# Side-chain swaps in a minibinder for a GYD domain-containing protein

Target, a GYD domain-containing protein from a Planctomycetales bacterium: MVRFLSLISFTDQGIRDVAKSIDRAEAFRADVESKGGKVLSQYWGIGSVDGCVTFECPDDVTAASLLLSLGKNDNVRTSSTRIFTAEEFAAAVKTT

Starting minibinder, 69 residues: SAEERERQSLIRQSKAVINAARPFQTEEEKERQRESVSRMDVPEAERYLKSRRQYLKNMLAQQAAEEAQ

Modelled complex:
């Protein structure tokens, strides 16, 4: 499983119909779950970002597909980073 | 209209799939999903239905594999 933190910014279209934002998040959760993943957290921000989501899925191509599908609708843009648990990070450090 | 009839059909089918996921999701999760799909337009509802069908298929396959062990 791979895990990502995605920071979310609304496009002009996305903010004009911001009332749909919660339903768009449900659609993203459905897409993640359909591909063997799980949404771990979902928050909306007021300030420098408009939201954030953490999710996991089977592999990096699946993660790319999920994020591309999300972006195709032209309601959000994402800035995503691969994230690790303490256990995963400790394992990575062990072989440095 | 033809579009509204299609939308209502997709909503009904989505709710049936959500209801069938009873052993894999809480009642609160299912209610939220039913409410959300009721607000979706045709393209969104169609993608949503496809996703929920795939999720149910995956969970049923996982359950069957676990029971066979």
């Amino acid at each position: 499983m791979v895990r990502f933190l995605s920071l979310i910014s609304f496009t002009d279209q996305g903010i004009r119909d911001v009332a749909k934002s919660i339903d768009r998040a449900e659609a993203f959760r459905a897409d993640v779950e359909s591909k063997g993943g799980k949404v771990l957290s979902q928050y909306w921000g007021i300030g420098s970002v408009d939201g954030c989501v953490t999710f996991e899925c089977p592999d990096d191509v699946t993660a790319a597909s999920l994020l591309l599908s999300l972006g195709k609708n032209d309601n959000v843009r994402t800035s995503s980073t691969r994230i690790f648990t303490a256990e995963e990070f400790a394992a990575a450090v062990k072989t440095t | 209209s033809a579009e509204e009839r299609e939308r209502q059909s997709l909503i009904r089918q989505s709710k049936a799939v959500i209801n069938a996921a009873r052993p894999f999701q809480t009642e609160e999760e299912k209610e939220r999903q039913r409410e959300s799909v009721s607000r979706m337009d045709v393209p969104e509802a169609e993608r949503y239905l496809k996703s929920r069908r795939q999720y149910l298929k995956n969970m049923l396959a996982q359950q069957a594999a676990e029971e066979a062990q």

The site was a helical, highly charged surface of the target, including acidic D23, E26 and E33, basic K20, R24 and R29, and the small side chains of A27, A30 and S34. The binder faced it with its second and third helices. All structures and binding effects were computed, and none was tested experimentally.

Swaps always refer to the binder. Each candidate was made from, and compared with, the best design so far, called the parent.

## 1. E46R/R52K

Both swaps were in helix 3. E46 had no lasting target contact, while R52 lay against target A30 and formed a salt bridge with E33.

The candidate ranked better and became the parent. R46 stayed off the interface, and the shorter K52 only grazed target A30 and E33, so the contacts did not explain the gain.

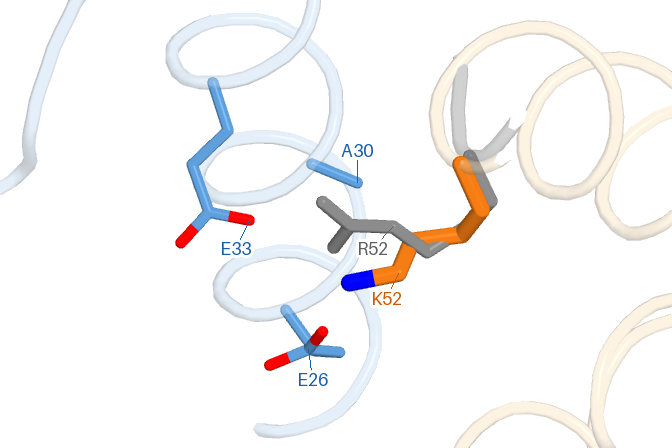
R52K near target E26, A30 and E33, with the old side chain gray, the new one orange and target residues blue. Each close-up shows one of several predicted models, with close polar atoms joined by dashes; some don't hold up in repeat predictions, and the text doesn't count them.

## 2. N19R/S36A/Y48F

N19, in helix 1, was off the interface. S36, in helix 2, hydrogen-bonded to target D23 and touched E26. Y48, in helix 3, hydrogen-bonded to target E26 and covered E26, A27 and A30.

By the score, this candidate was far inferior. R19 found no partner, A36 still touched target D23 and E26, and F48 retained only A30. Removing two hydroxyls that bonded to carboxylates probably hurt, though their separate effects were unresolved.

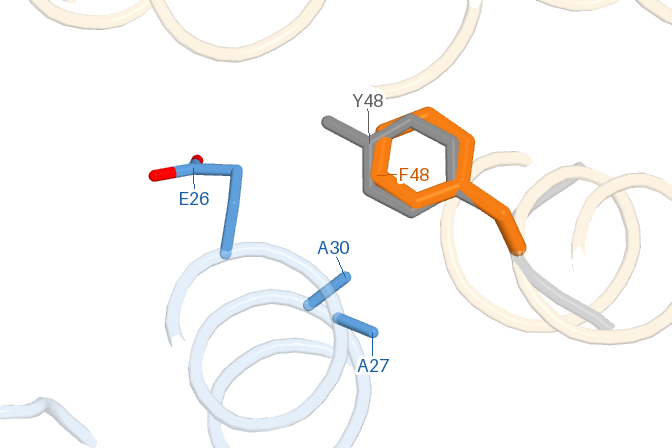
Y48F with target E26, A27 and A30.

## 3. S36W/M40F/K52V

S36 supplied a hydrogen bond to target D23. M40, in the loop before helix 3, brushed target D23 and A27, and K52 lightly touched A30 and E33.

The result ranked far worse, and no reliable binding mode was predicted. Tryptophan may have been too bulky for a position where serine sat close to the target, but the other swaps could also have contributed.

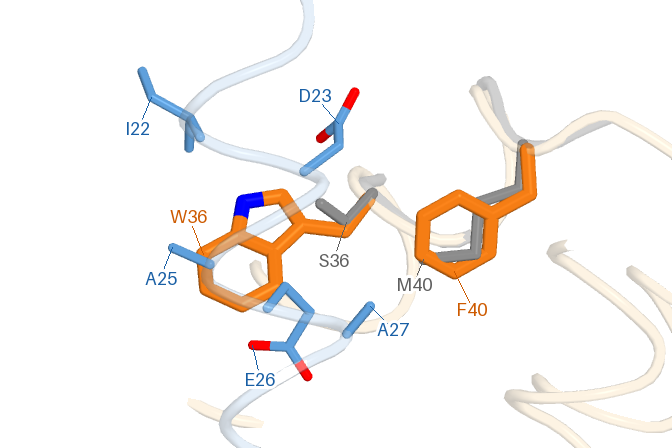
S36W and M40F, overlaid on the parent's pose, with target I22, D23, E26 and A27.

## 4. I18L/Y48F/Y55F

I18, in helix 1, made no persistent target contact. Y48 donated its hydrogen bond to target E26, and Y55, further along helix 3, rested against E33.

This combination was far inferior to the parent, with an uncertain placement on the target. Both tyrosines kept their rings but lost their hydroxyls. A second setback involving Y48F suggested that the bond to target E26 mattered, without isolating it.

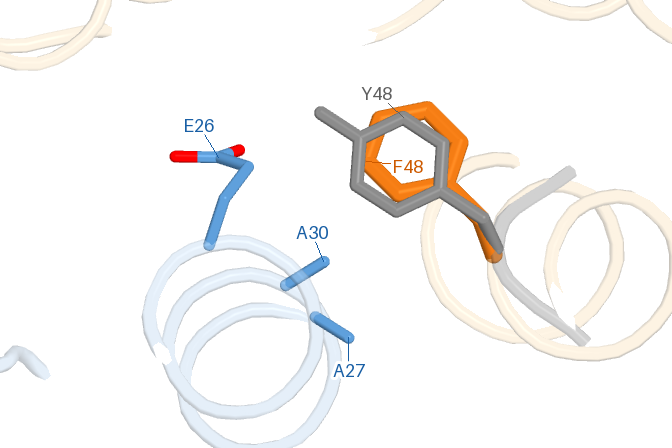
Y48F, overlaid on the parent's pose, with target E26, A27 and A30.

## 5. Q54Y/Y55R

These neighbors in helix 3 met the end of the target helix, Q54 at S34 and Y55 at E33.

The pair ranked far worse and gave no dependable complex. Arginine might in principle have paired with target E33, but losing the ring at 55 or adding bulk at 54 perhaps outweighed any attraction.

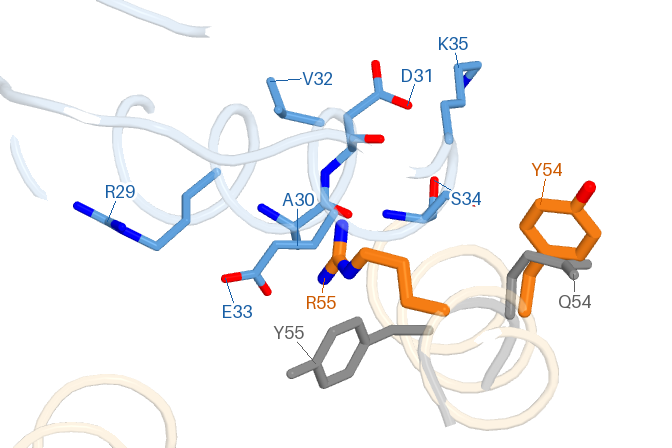
Q54Y and Y55R, overlaid on the parent's pose, with target residues including A30, E33 and S34.

## 6. Q33W/R39G/M40I

In helix 2, binder Q33 touched target E26, and R39 lay along D23 in a salt bridge. M40 made only glancing contacts.

The score put this candidate far below the parent, and its position was unresolved. Glycine removed the charged partner of target D23 and generally destabilizes helices, so it was a plausible contributor.

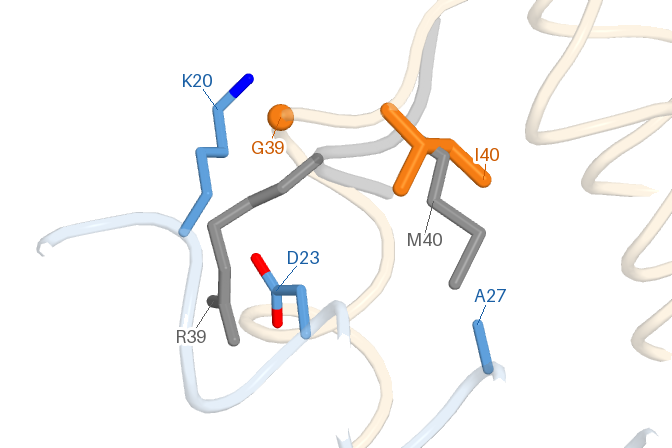
R39G and M40I, overlaid on the parent's pose, with target K20, D23 and A27.

## 7. R39T/S51T/Y55W

R39 paired with target D23, while S51 and Y55 in helix 3 contacted A30 and E33, respectively.

Together the swaps ranked far worse, leaving no trustworthy interface to inspect. Threonine could not replace the salt bridge, and the larger residues at 51 and 55 may have crowded the target helix.

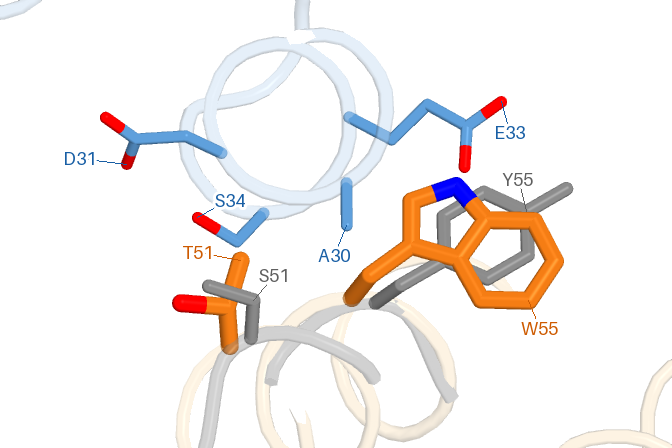
S51T and Y55W, overlaid on the parent's pose, with target A30, D31, E33 and S34.

## 8. Q25R/R39E/N58K

Q25, in the loop after helix 1, hydrogen-bonded to target E33. R39 bridged to target D23, and N58 in helix 3 bonded to the backbone of S34.

This candidate was far inferior by the score and could not be placed with confidence. Glutamate at 39 would be expected to repel target D23, although two hydrogen-bonding amides were lost at the same time.

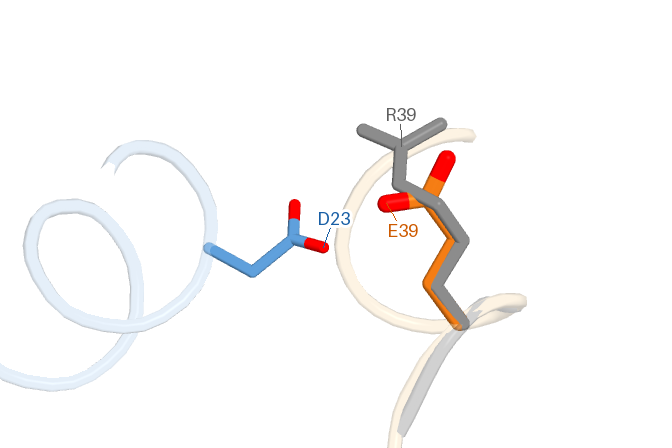
R39E, overlaid on the parent's pose, with target D23.

## 9. E6R/K30L/K52R

Binder E6 in helix 1 and K30 in helix 2 were off the interface. K52 only skimmed target A30 and E33.

The candidate ranked far better and replaced the parent. Restored R52 lay against target A30, hydrogen-bonded to its backbone and regained the E33 salt bridge. Binder E44 also picked up a salt bridge to target K20, while R6 and L30 made no lasting contact. Arginine's reach and multiple donors probably helped, but lysine had been part of the gain in candidate 1, so the other swaps may have mattered too.

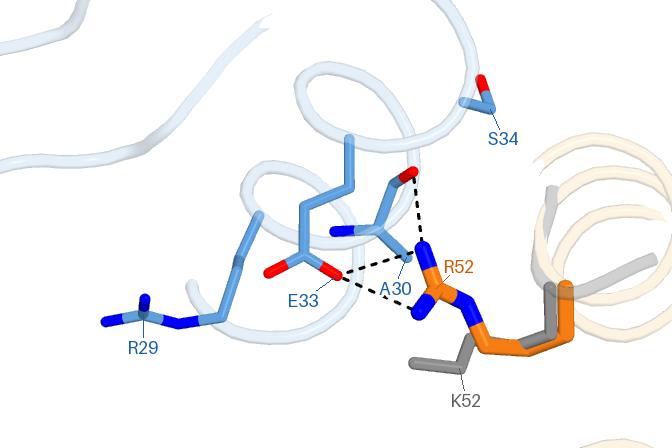
K52R with target R29, A30, E33 and S34.

## 10. M40R/Y48R

M40 just reached target D23. Y48 spanned target E26, A27 and A30, with its hydroxyl bonded to E26.

Against the new parent this ranked far worse, with no credible binding geometry. Despite the nearby acids, a flexible, charged arginine was probably a poor substitute for a ring lying over two alanines. The effect of M40R could not be separated.

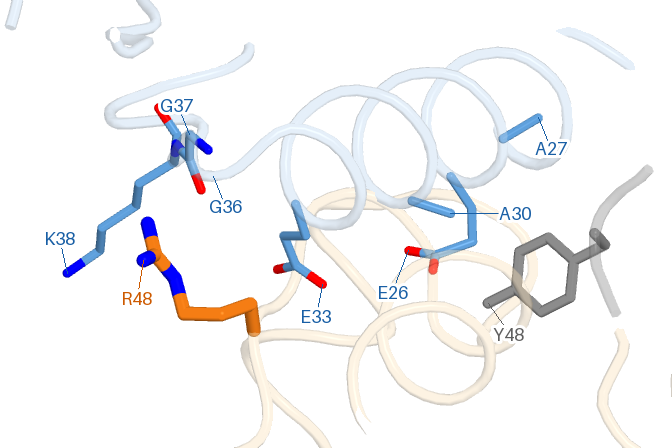
Y48R, overlaid on the parent's pose, with target residues including E26, A27, A30 and E33.

## 11. R32E/R39Y/N58M

R32, in helix 2, sat near the like-charged target R29. R39 paired with target D23, and N58 bonded to the S34 backbone.

The outcome was far inferior by the score, and the arrangement of the complex was uncertain. Any relief of repulsion at 32 was perhaps outweighed by removing the salt bridge and the hydrogen bond.

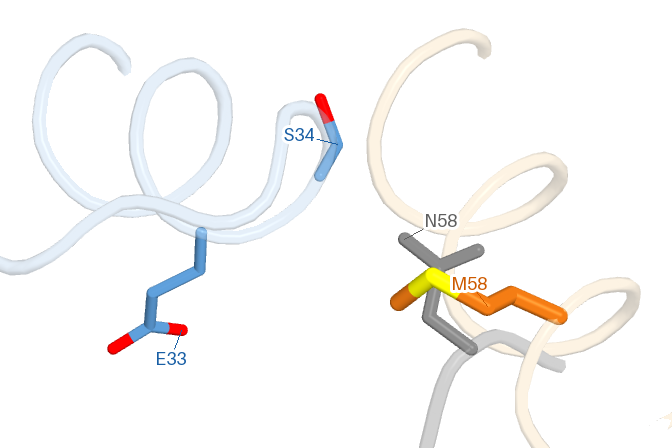
N58M with target E33 and S34.

## 12. N19D/E44D/A45L

E44, early in helix 3, formed a salt bridge with target K20. N19 and A45 had no regular partners on the target.

These swaps ranked far worse. None of the new residues held a target contact, and the shorter D44 apparently could not reach K20. Binder Y48 also lost its hold on target E26, and R52 its bond to the A30 backbone, suggesting that helix 3 had shifted.

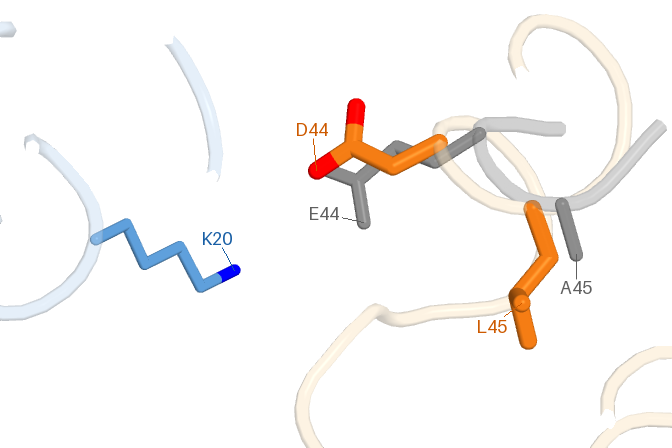
E44D and A45L with target K20.

## 13. V37A/E44L/E66R

V37 in helix 2 and E66 late in helix 3 lay outside the interface. E44 was still paired with target K20.

This candidate was far superior by the score and became the parent. L44 nestled against target D23, R24 and A27, while A37 and R66 stayed clear. Binder R32 gained a salt bridge to target E26 and contact with R29, and M40 settled against D23, though R52 lost its backbone bond. Leucine probably suited the alanine and the aliphatic parts of its charged neighbors, but it was not tested alone.

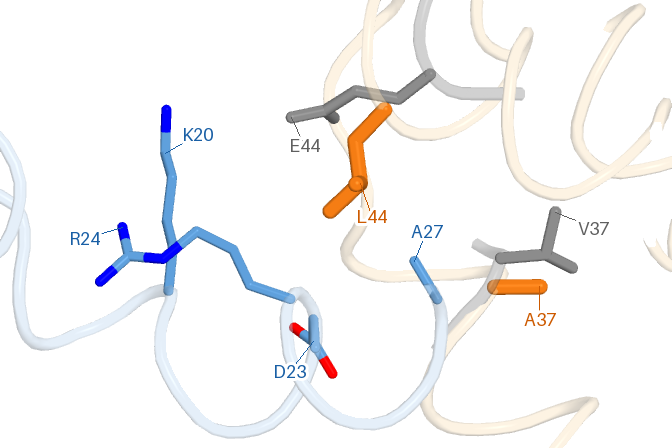
E44L and V37A with target K20, D23, R24 and A27.

## 14. L44D/R47I

L44 covered target D23, R24 and A27, and R47, a turn further along helix 3, grazed N73.

The candidate ranked worse. Neither new residue kept a target contact. Binder M40 lost its contacts with target D23 and E26, and R32 no longer lay against R29. As in candidate 12, aspartate seemed too short at 44, and it also lacked leucine's nonpolar surface.

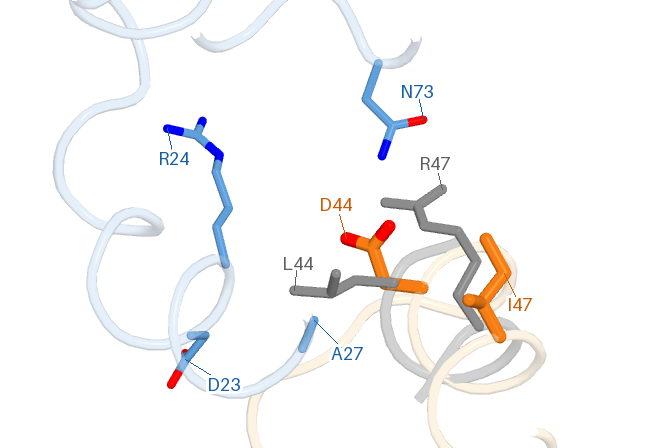
L44D and R47I with target D23, R24, A27 and N73.

## 15. Q25E/R32N/M40F

Q25 hydrogen-bonded to target E33, R32 bridged to E26 while touching R29, and M40 rested on D23 and E26.

By the score the trio was far inferior, and no convincing complex emerged. Both polar swaps made the binder more negative opposite target acids, a possible cause. Phenylalanine may also have fitted less readily than flexible methionine.

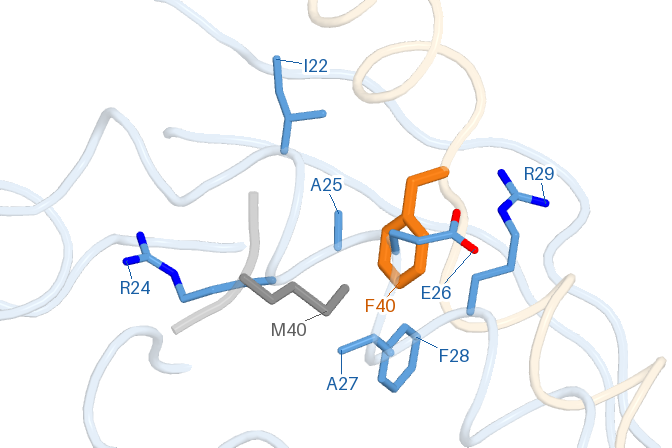
M40F, overlaid on the parent's pose, with target residues including R24, E26, A27 and R29.

## 16. S36R/N58P

S36 hydrogen-bonded to target D23 and touched E26, while N58 bonded to the backbone of S34.

The candidate ranked far worse, with no well-defined docking position. Arginine may have been too large at 36, and proline both removed a hydrogen-bonding side chain and risked distorting helix 3.

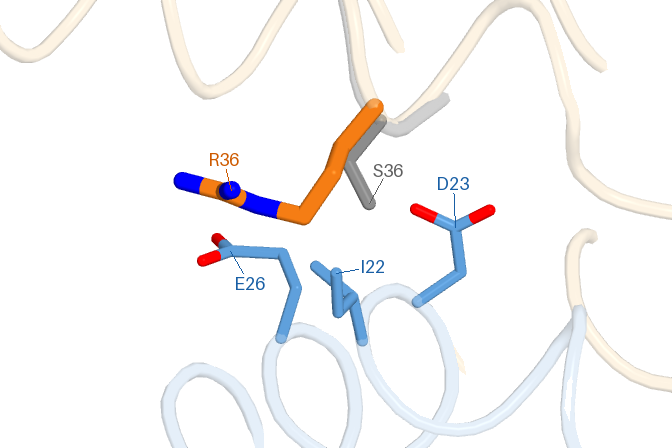
S36R, overlaid on the parent's pose, with target I22, D23 and E26.

## The best design and what the target favored

Candidate 13 was the best overall, ranking far better than the start with a confidently predicted interface. It carried E6R/K30L/V37A/E44L/E46R/E66R, with position 52 back to arginine.

Final sequence: SAEERRRQSLIRQSKAVINAARPFQTEEELERQRESASRMDVPLARRYLKSRRQYLKNMLAQQAAREAQ

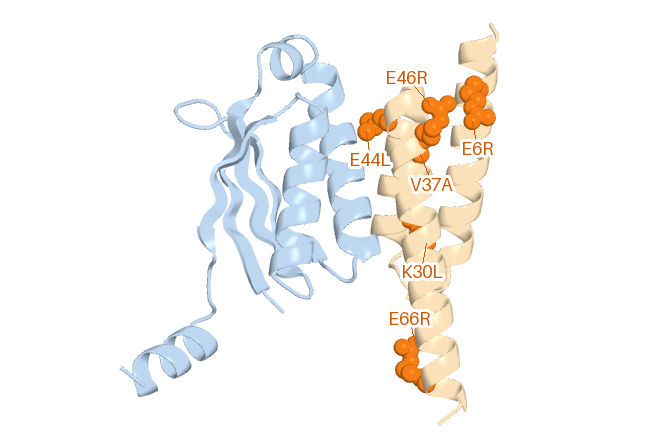
The final complex, with the target pale blue, the binder pale orange and side chains that differ from the start as orange spheres.

Of the retained swaps, only E44L contacted the target directly. Because swaps always came in groups, the preferences at single positions remained inferences.

The predictions favored cations and hydrogen-bond donors opposite the target's acids: binder S36 and R39 at target D23, R32, Y48 and R52 at E26, and Q25 and R52 at E33. Binder D41 supplied the opposite charge for target K20. They also favored nonpolar cover around target A27 and A30, from leucine at 44 and the tyrosine ring at 48, with flexible M40 and small S51 alongside. Binder Q54, Y55 and N58 held the far end at target E33 and S34.

The predictions argued against combinations that removed the hydroxyls at 36 and 48, replaced R39 or N58, enlarged position 36, or put aspartate at 44.